The target is a DUF306 domain-containing protein from Rhodobacterales.

Target sequence: MASTTAASFDGAWIVEKVQDVDLAQFEDLRFDFDGGTLYGSSPCRSFTTTFGPGMETIMFSPLQIGGGLCDEATMIAERDFLQQIGLVNRMELTGGGQLVMYNFDTPLLWAKRLEE

Starting binder sequence: MEEKRIEVIEYYIEDIIYYFEAYLEFRRKYREAKAKGRDSRLYKQHANVNFLNFKNEIYNLIEYLKRL

The predicted pose of the binder on its target:
């Protein structure tokens, strides 16, 4: 696939799995894509970033991270999650419509589209 | 648990330091690019985001410490 536009990812997604992060402490990790902007939320805090459309690789701008507090175990797991997001440089849609985020060839995150 | 409280505080301190250092680096790149007449807009944007994260992490840490 030579390129995928930012619009291909538009909409809401629920994160199913993150490499090396235990998601049991989270109810829902949600991504919302709107063009070249990604909005993420979790139990403690939120983040936003931008990325370039139509590239074979992407480069997220530094995440702008909001405030918020929860129990310590959740805050630690959320920080681990945010660190994985910081490593992402490629995203793909699978044939089944799953979103996968990568650092090069290493998959880091899997999400399914949230039906509207 | 005291171990997790210490871990949280350590993470805040690490992140505060990281964001400030990243702010300084992007500020340096911004000033260098601007002085050479090169496009500096993304460097300024990246510096601003890191400085905002630096401040917000300090405030979030203060709020966390008030709850202990």
């Amino acid at each position: 696939m030579a390129s995928t536009t930012a619009a291909s990812f538009d909409g809401a997604w629920i994160v199913e799995k993150v490499q090396d992060v235990d998601l049991a402490q989270f109810e829902d990790l949600r991504f919302d894509f709107d063009g070249g902007t990604l909005y993420g939320s979790s139990p403690c805090r939120s983040f936003t970033t931008t990325f370039g459309p139509g590239m074979e690789t992407i480069m997220f701008s530094p995440l702008q991270i909001g405030g918020g507090l929860c129990d310590e175990a959740t805050m630690i797991a959320e920080r681990d999650f945010l660190q994985q997001i910081g490593l992402v440089n490629r995203m793909e849609l699978t044939g089944g419509g799953q979103l996968v985020m990568y650092n090069f060839d290493t998959p880091l995150l899997w999400a399914k589209r949230l039906e509207e | 648990m005291e171990e997790k409280r210490i871990e949280v505080i350590e993470y805040y301190i690490e992140d505060i330091i990281y964001y400030f250092e990243a702010y300084l680096e992007f500020r340096r790149k911004y000033r260098e690019a601007k002085a050479k007449g090169r496009d500096s807009r993304l460097y300024k944007q990246h510096a601003n985001v890191n400085f905002l994260n630096f401040k917000n992490e300090i405030y979030n840490l203060i709020e966390y410490l008030k709850r202990l």

All the structures and outcomes described here are computed predictions, and none has been measured.

The first variant, R5H+E7M+V8R, is predicted to impair binding severely. In the starting design, our initial template, these residues of binder helix 1 lie against a target helix, with V8 nestled among the target's E72, M75 and I76. The variant cannot be placed reliably, but a long, charged arginine is plausibly a poor substitute for a small hydrophobic side chain there.

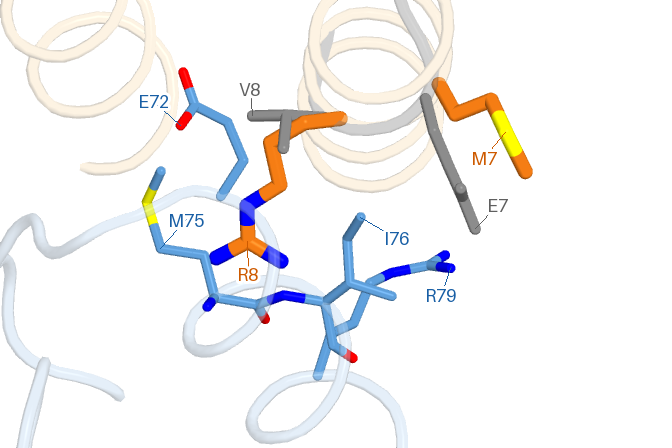
V8R and E7M overlaid on the template's pose beside target E72, M75, I76 and R79, with old side chains gray, new ones orange and target residues blue. Throughout, dashed lines are the polar contacts of just the one model drawn; the text goes by what most predictions agree on, which may be fewer bonds.

K4Y+Y64E is predicted to weaken binding greatly. The binder's Y64 lies against target L69, E72 and M75 and hydrogen-bonds to E72, whereas glutamate holds no lasting contact and may be repelled by that acid. The binder also docks differently, with position 4 leaving target E72, A73 and I76 for L69.

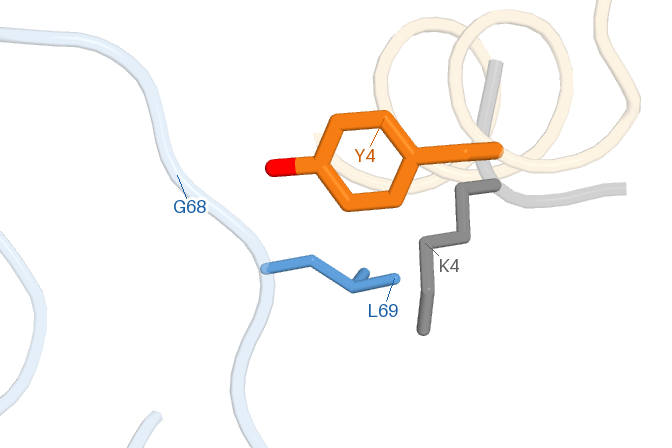
K4Y near target G68 and L69, with the old binder overlaid on the new pose.

With R5N+E14Q+H46Y+Y64N, predicted binding falls sharply. No dependable pose emerges, so the cause is uncertain. The edits do remove both the binder's Y64 ring and the charge that pairs its E14 with target R79.

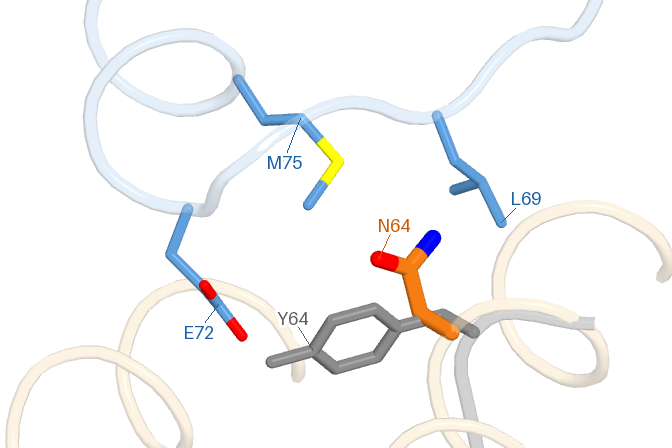
Y64N overlaid on the template's pose beside target L69, E72 and M75.

L52V+N56R+E63L is expected to impair binding badly. The original residues, all on binder helix 2, only graze target Q64, I65 and L69, respectively. The variant has no trustworthy placement, and such light contacts do not explain so large a loss.

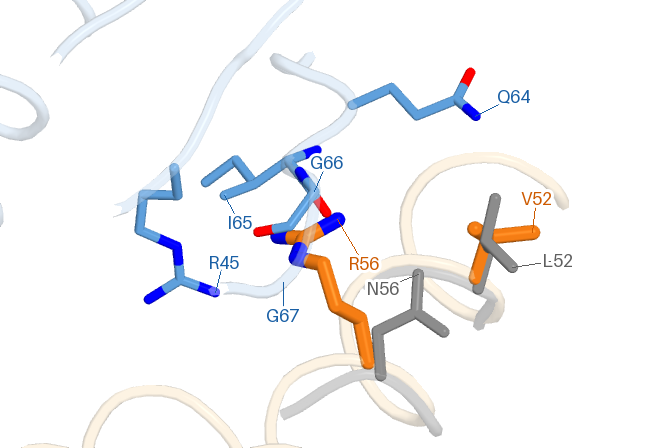
N56R and L52V overlaid on the template's pose near target R45 and Q64 through G67.

E7D+Y12D+E14Y+Y19K brings a large predicted loss of binding. In the template, E7 rests on target I76 and E14 pairs with target R79, while both tyrosines make only glancing contact. Losing the salt bridge or bringing an aspartate near target L69 and M75 could hurt, but there is no reliable pose to check.

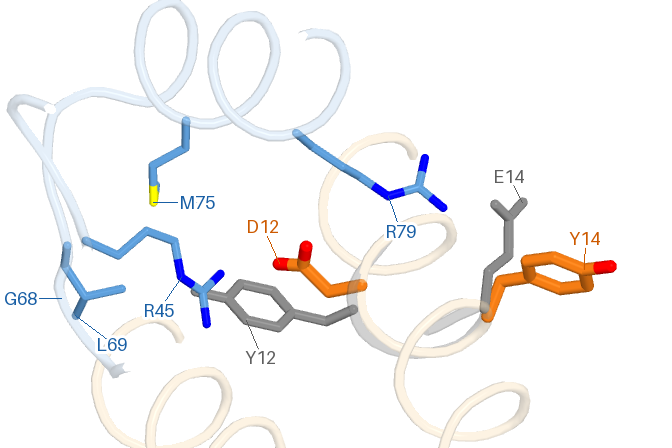
E14Y and Y12D overlaid on the template's pose near target R45, G68, L69, M75 and R79.

E7K+H46Y is predicted to improve binding and becomes the template. Both positions keep their partners, K7 on target I76 and Y46 on target S61 and P62, while the binder's Y11 gains packing and a hydrogen bond with target D80. Tyrosine offers proline a broader ring, and lysine may suit the acidic target helix, though either edit could be responsible.

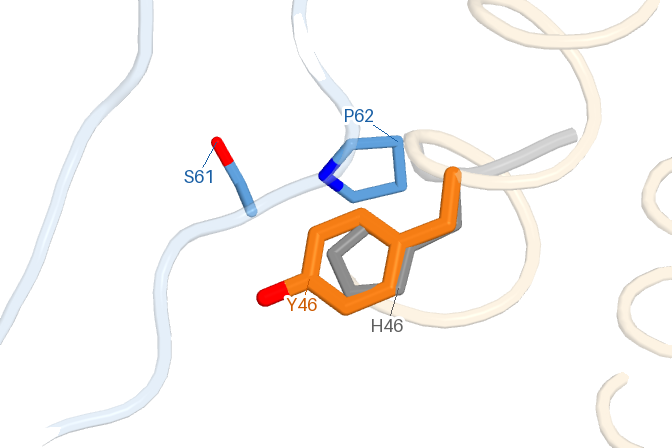
H46Y beside target S61 and P62.

V8F+E14L strongly impairs predicted binding. F8 touches the same target residues as valine, E72, M75 and I76, but L14 gives up the salt bridge to target R79. Despite some new packing elsewhere, the binder's K4 loses target I76 and its Y11 loses target D80, as though the larger ring were wedging the helices apart.

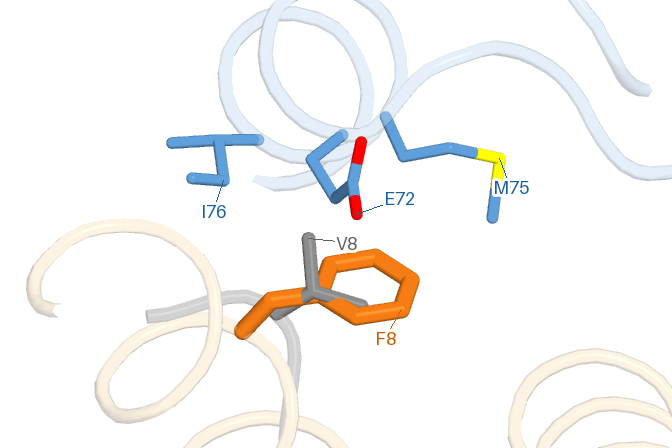
V8F among target E72, M75 and I76.

K4L+E57D+N60D improves predicted binding, and all three edits are carried forward. L4 covers target E72 as well as I76, and D57 preserves the salt bridge to target R45 with a shorter side chain. Position 60 shifts its hydrogen bond from the backbone of target G67 to that of G68, a natural role for a carboxylate facing loop amides. The binder's L52 and E63 also settle against target Q64 and L69, suggesting a closer fit along the loop.

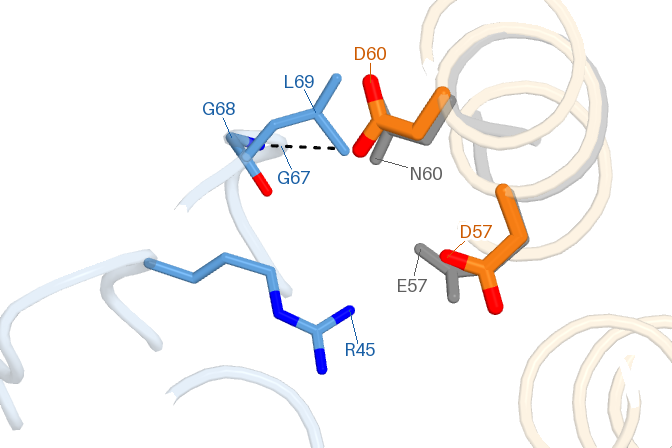
N60D and E57D with target R45, G67, G68 and L69.

V8M+V49I+L52Y+N53Y is predicted to impair binding heavily. Every edit enlarges a residue already in contact, and N53Y removes the amide that hydrogen-bonds to the backbone of target L63 and I65. Crowding and lost backbone bonds are reasonable suspects, although the variant yields no convincing pose.

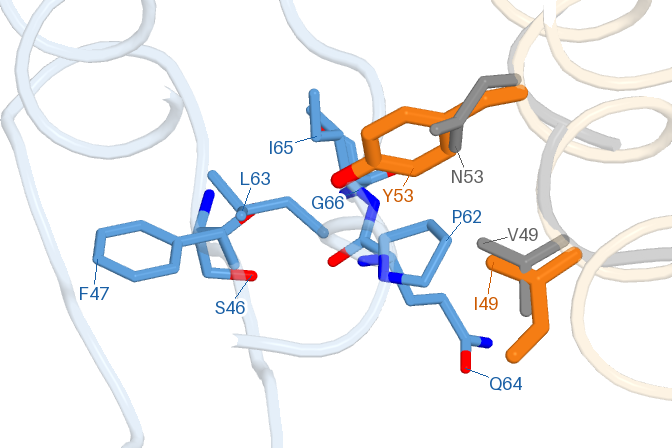
N53Y and V49I overlaid on the template's pose near target S46, F47 and P62 through G66.

For Y11V+Y46H, the prediction is weaker binding. The binder's Y11 spans target I76, R79 and D80 and hydrogen-bonds to D80, whereas valine reaches only R79. H46 keeps target P62 but loses S61, and the binder's L4 and F26 lose packing too. Both tyrosines may therefore be useful for their reach.

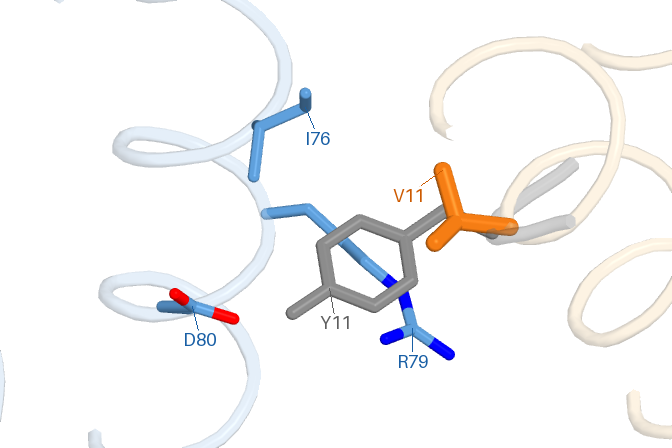
Y11V beside target I76, R79 and D80.

Y19F+N50L leaves predicted binding about the same, so the template stands. Binder position 19 only brushes target I65, with or without its hydroxyl. L50 comes to rest on target P62 as the binder's F26 leaves it, which may amount to an even trade.

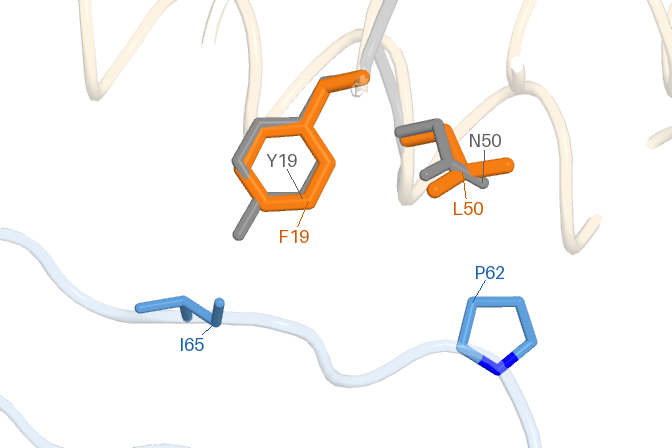
N50L and Y19F with target P62 and I65.

Y12F+D15F+Q45K+L52S is predicted to improve binding and gives the next template. Where tyrosine made only passing contact, F12 sits against target L69, M75 and R79. F15 exchanges a salt bridge with target R79 for packing against R79, L82 and Q83, and the binder's E14 loses its bridge as well. Arginine has a long aliphatic stem and a flat head, so aromatic neighbours may serve it better here than acids.

The binder also gains hydrogen bonds from Y11 to target Q83 and from N56 to the backbone of target I65. Its K45 and S52 make no persistent contact, so the phenylalanines are the likelier contributors, though no edit is tested alone.

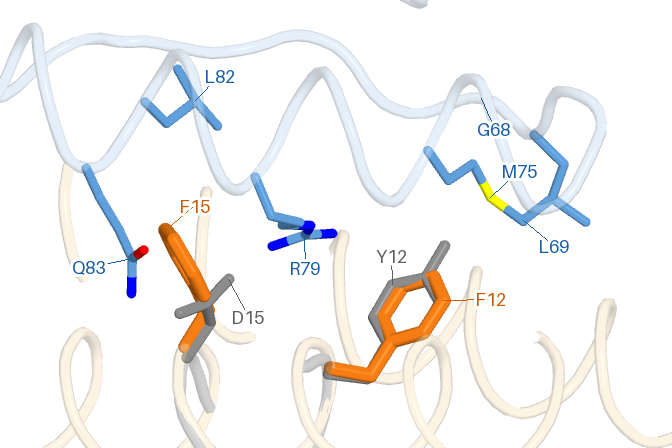
D15F and Y12F among target G68, L69, M75, R79, L82 and Q83.

F26M+N50L+N56L+D60I causes a steep drop in predicted binding. L56 and I60 still lie along the target loop, but their side chains cannot hydrogen-bond to its backbone at I65 and G68. M26 leaves target P62 as L50 takes it up. A similar exchange was tolerated in Y19F+N50L, which points toward the lost hydrogen bonds as the cause.

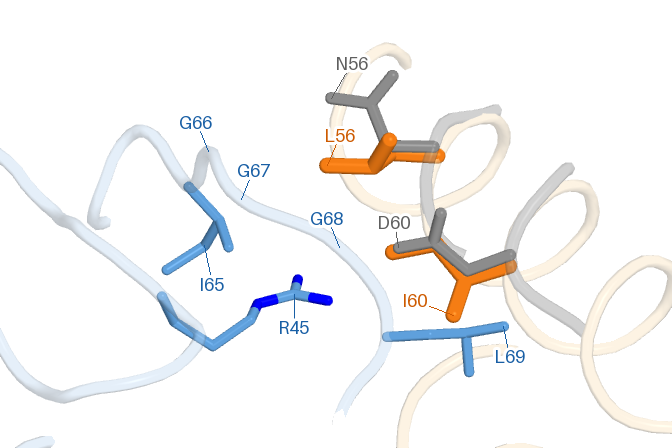
D60I and N56L near target R45 and I65 through L69.

Y11D+F15M+D57E is predicted to impair binding substantially. D11 and M15 retain only target R79, giving up the rings' contacts with I76, L82 and Q83 and the hydrogen bonds to D80 and Q83. The binder's L4 and F12 also lose packing. Since E57 keeps the salt bridges to target R45 and R79, the damage probably lies in the aromatic cluster.

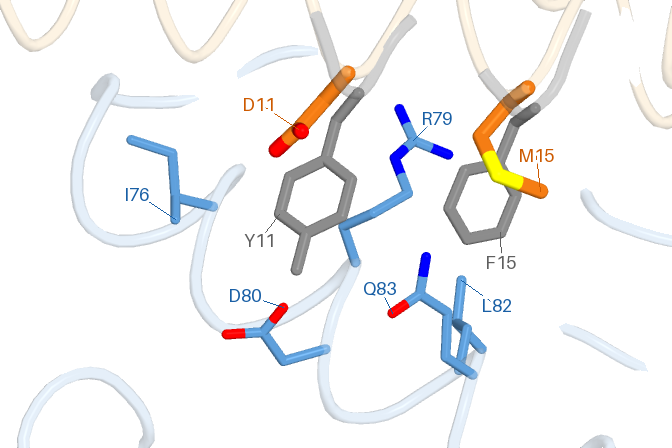
Y11D and F15M beside target I76, R79, D80, L82 and Q83.

With E14V+E63F, predicted binding is essentially unchanged, and the template is kept. V14 drops a hydrogen bond to target Q83, and F63 only skims target L69, where glutamate had rested. Neither contact appears essential in this template.

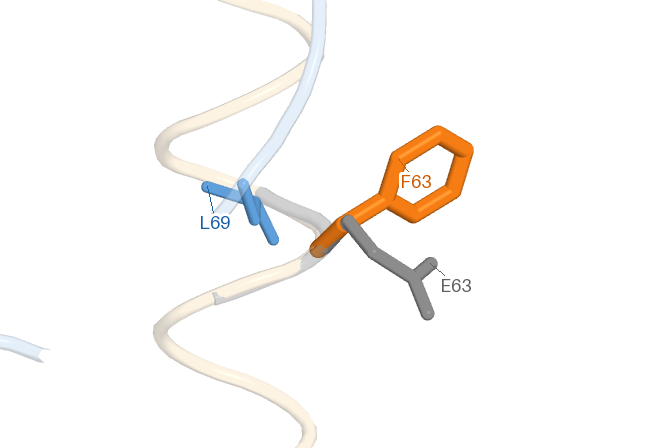
E63F beside target L69.

L4H+V8F+K45T+D57E is expected to weaken binding a great deal. H4 trades packing on target E72 and I76 for a hydrogen bond to E72, while F8 keeps target M75 and I76 but loses E72. The binder's K7, F12 and N56 also shed contacts, although its R5 gains a salt bridge to target E72. Binder position 45 stays off the interface and E57 keeps its partners, so the trouble probably starts on helix 1.

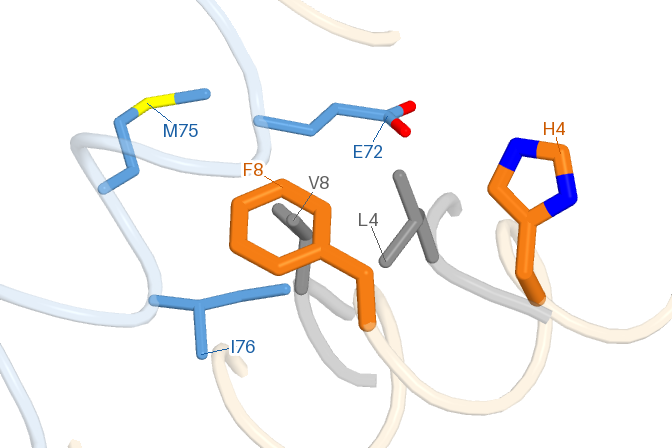
V8F and L4H with target E72, M75 and I76.

The best design is the template carrying K4L+E7K+Y12F+D15F+Q45K+H46Y+L52S+E57D+N60D, which is predicted to bind far better than the starting design.

Final binder sequence: MEELRIKVIEYFIEFIIYYFEAYLEFRRKYREAKAKGRDSRLYKKYANVNFSNFKNDIYDLIEYLKRL

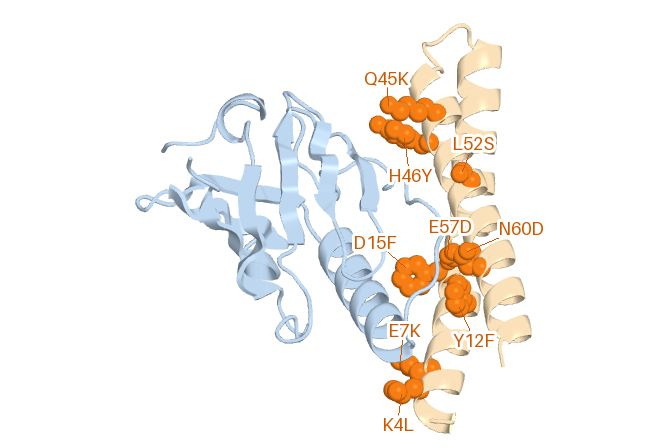
The whole final complex, with the target pale blue, the binder pale orange and side chains that differ from the start as orange spheres.

Against the target helix running from E72 to Q83, the predictions favor a hydrophobic, largely aromatic binder face. That means leucine at position 4, a compact valine at 8, phenylalanines at 12 and 15 around target R79, and a tyrosine at 11 that can hydrogen-bond to target D80 and Q83. The binder's Y64 extends this face over target L69, E72 and M75.

Along the target loop, they favor short polar side chains that engage the backbone, namely the binder's N53, N56 and D60. An acid at binder position 57 pairs with target R45 and R79, and a tyrosine at 46 covers target S61 and P62. Binder positions 14, 19, 50 and 63 seem to allow some latitude.

The predictions argue against enlarging the binder's V8, removing its rings at 11, 15 or 64, or replacing its backbone-binding residues with hydrophobic or bulky ones. Because every variant combines edits, each of these preferences remains an inference.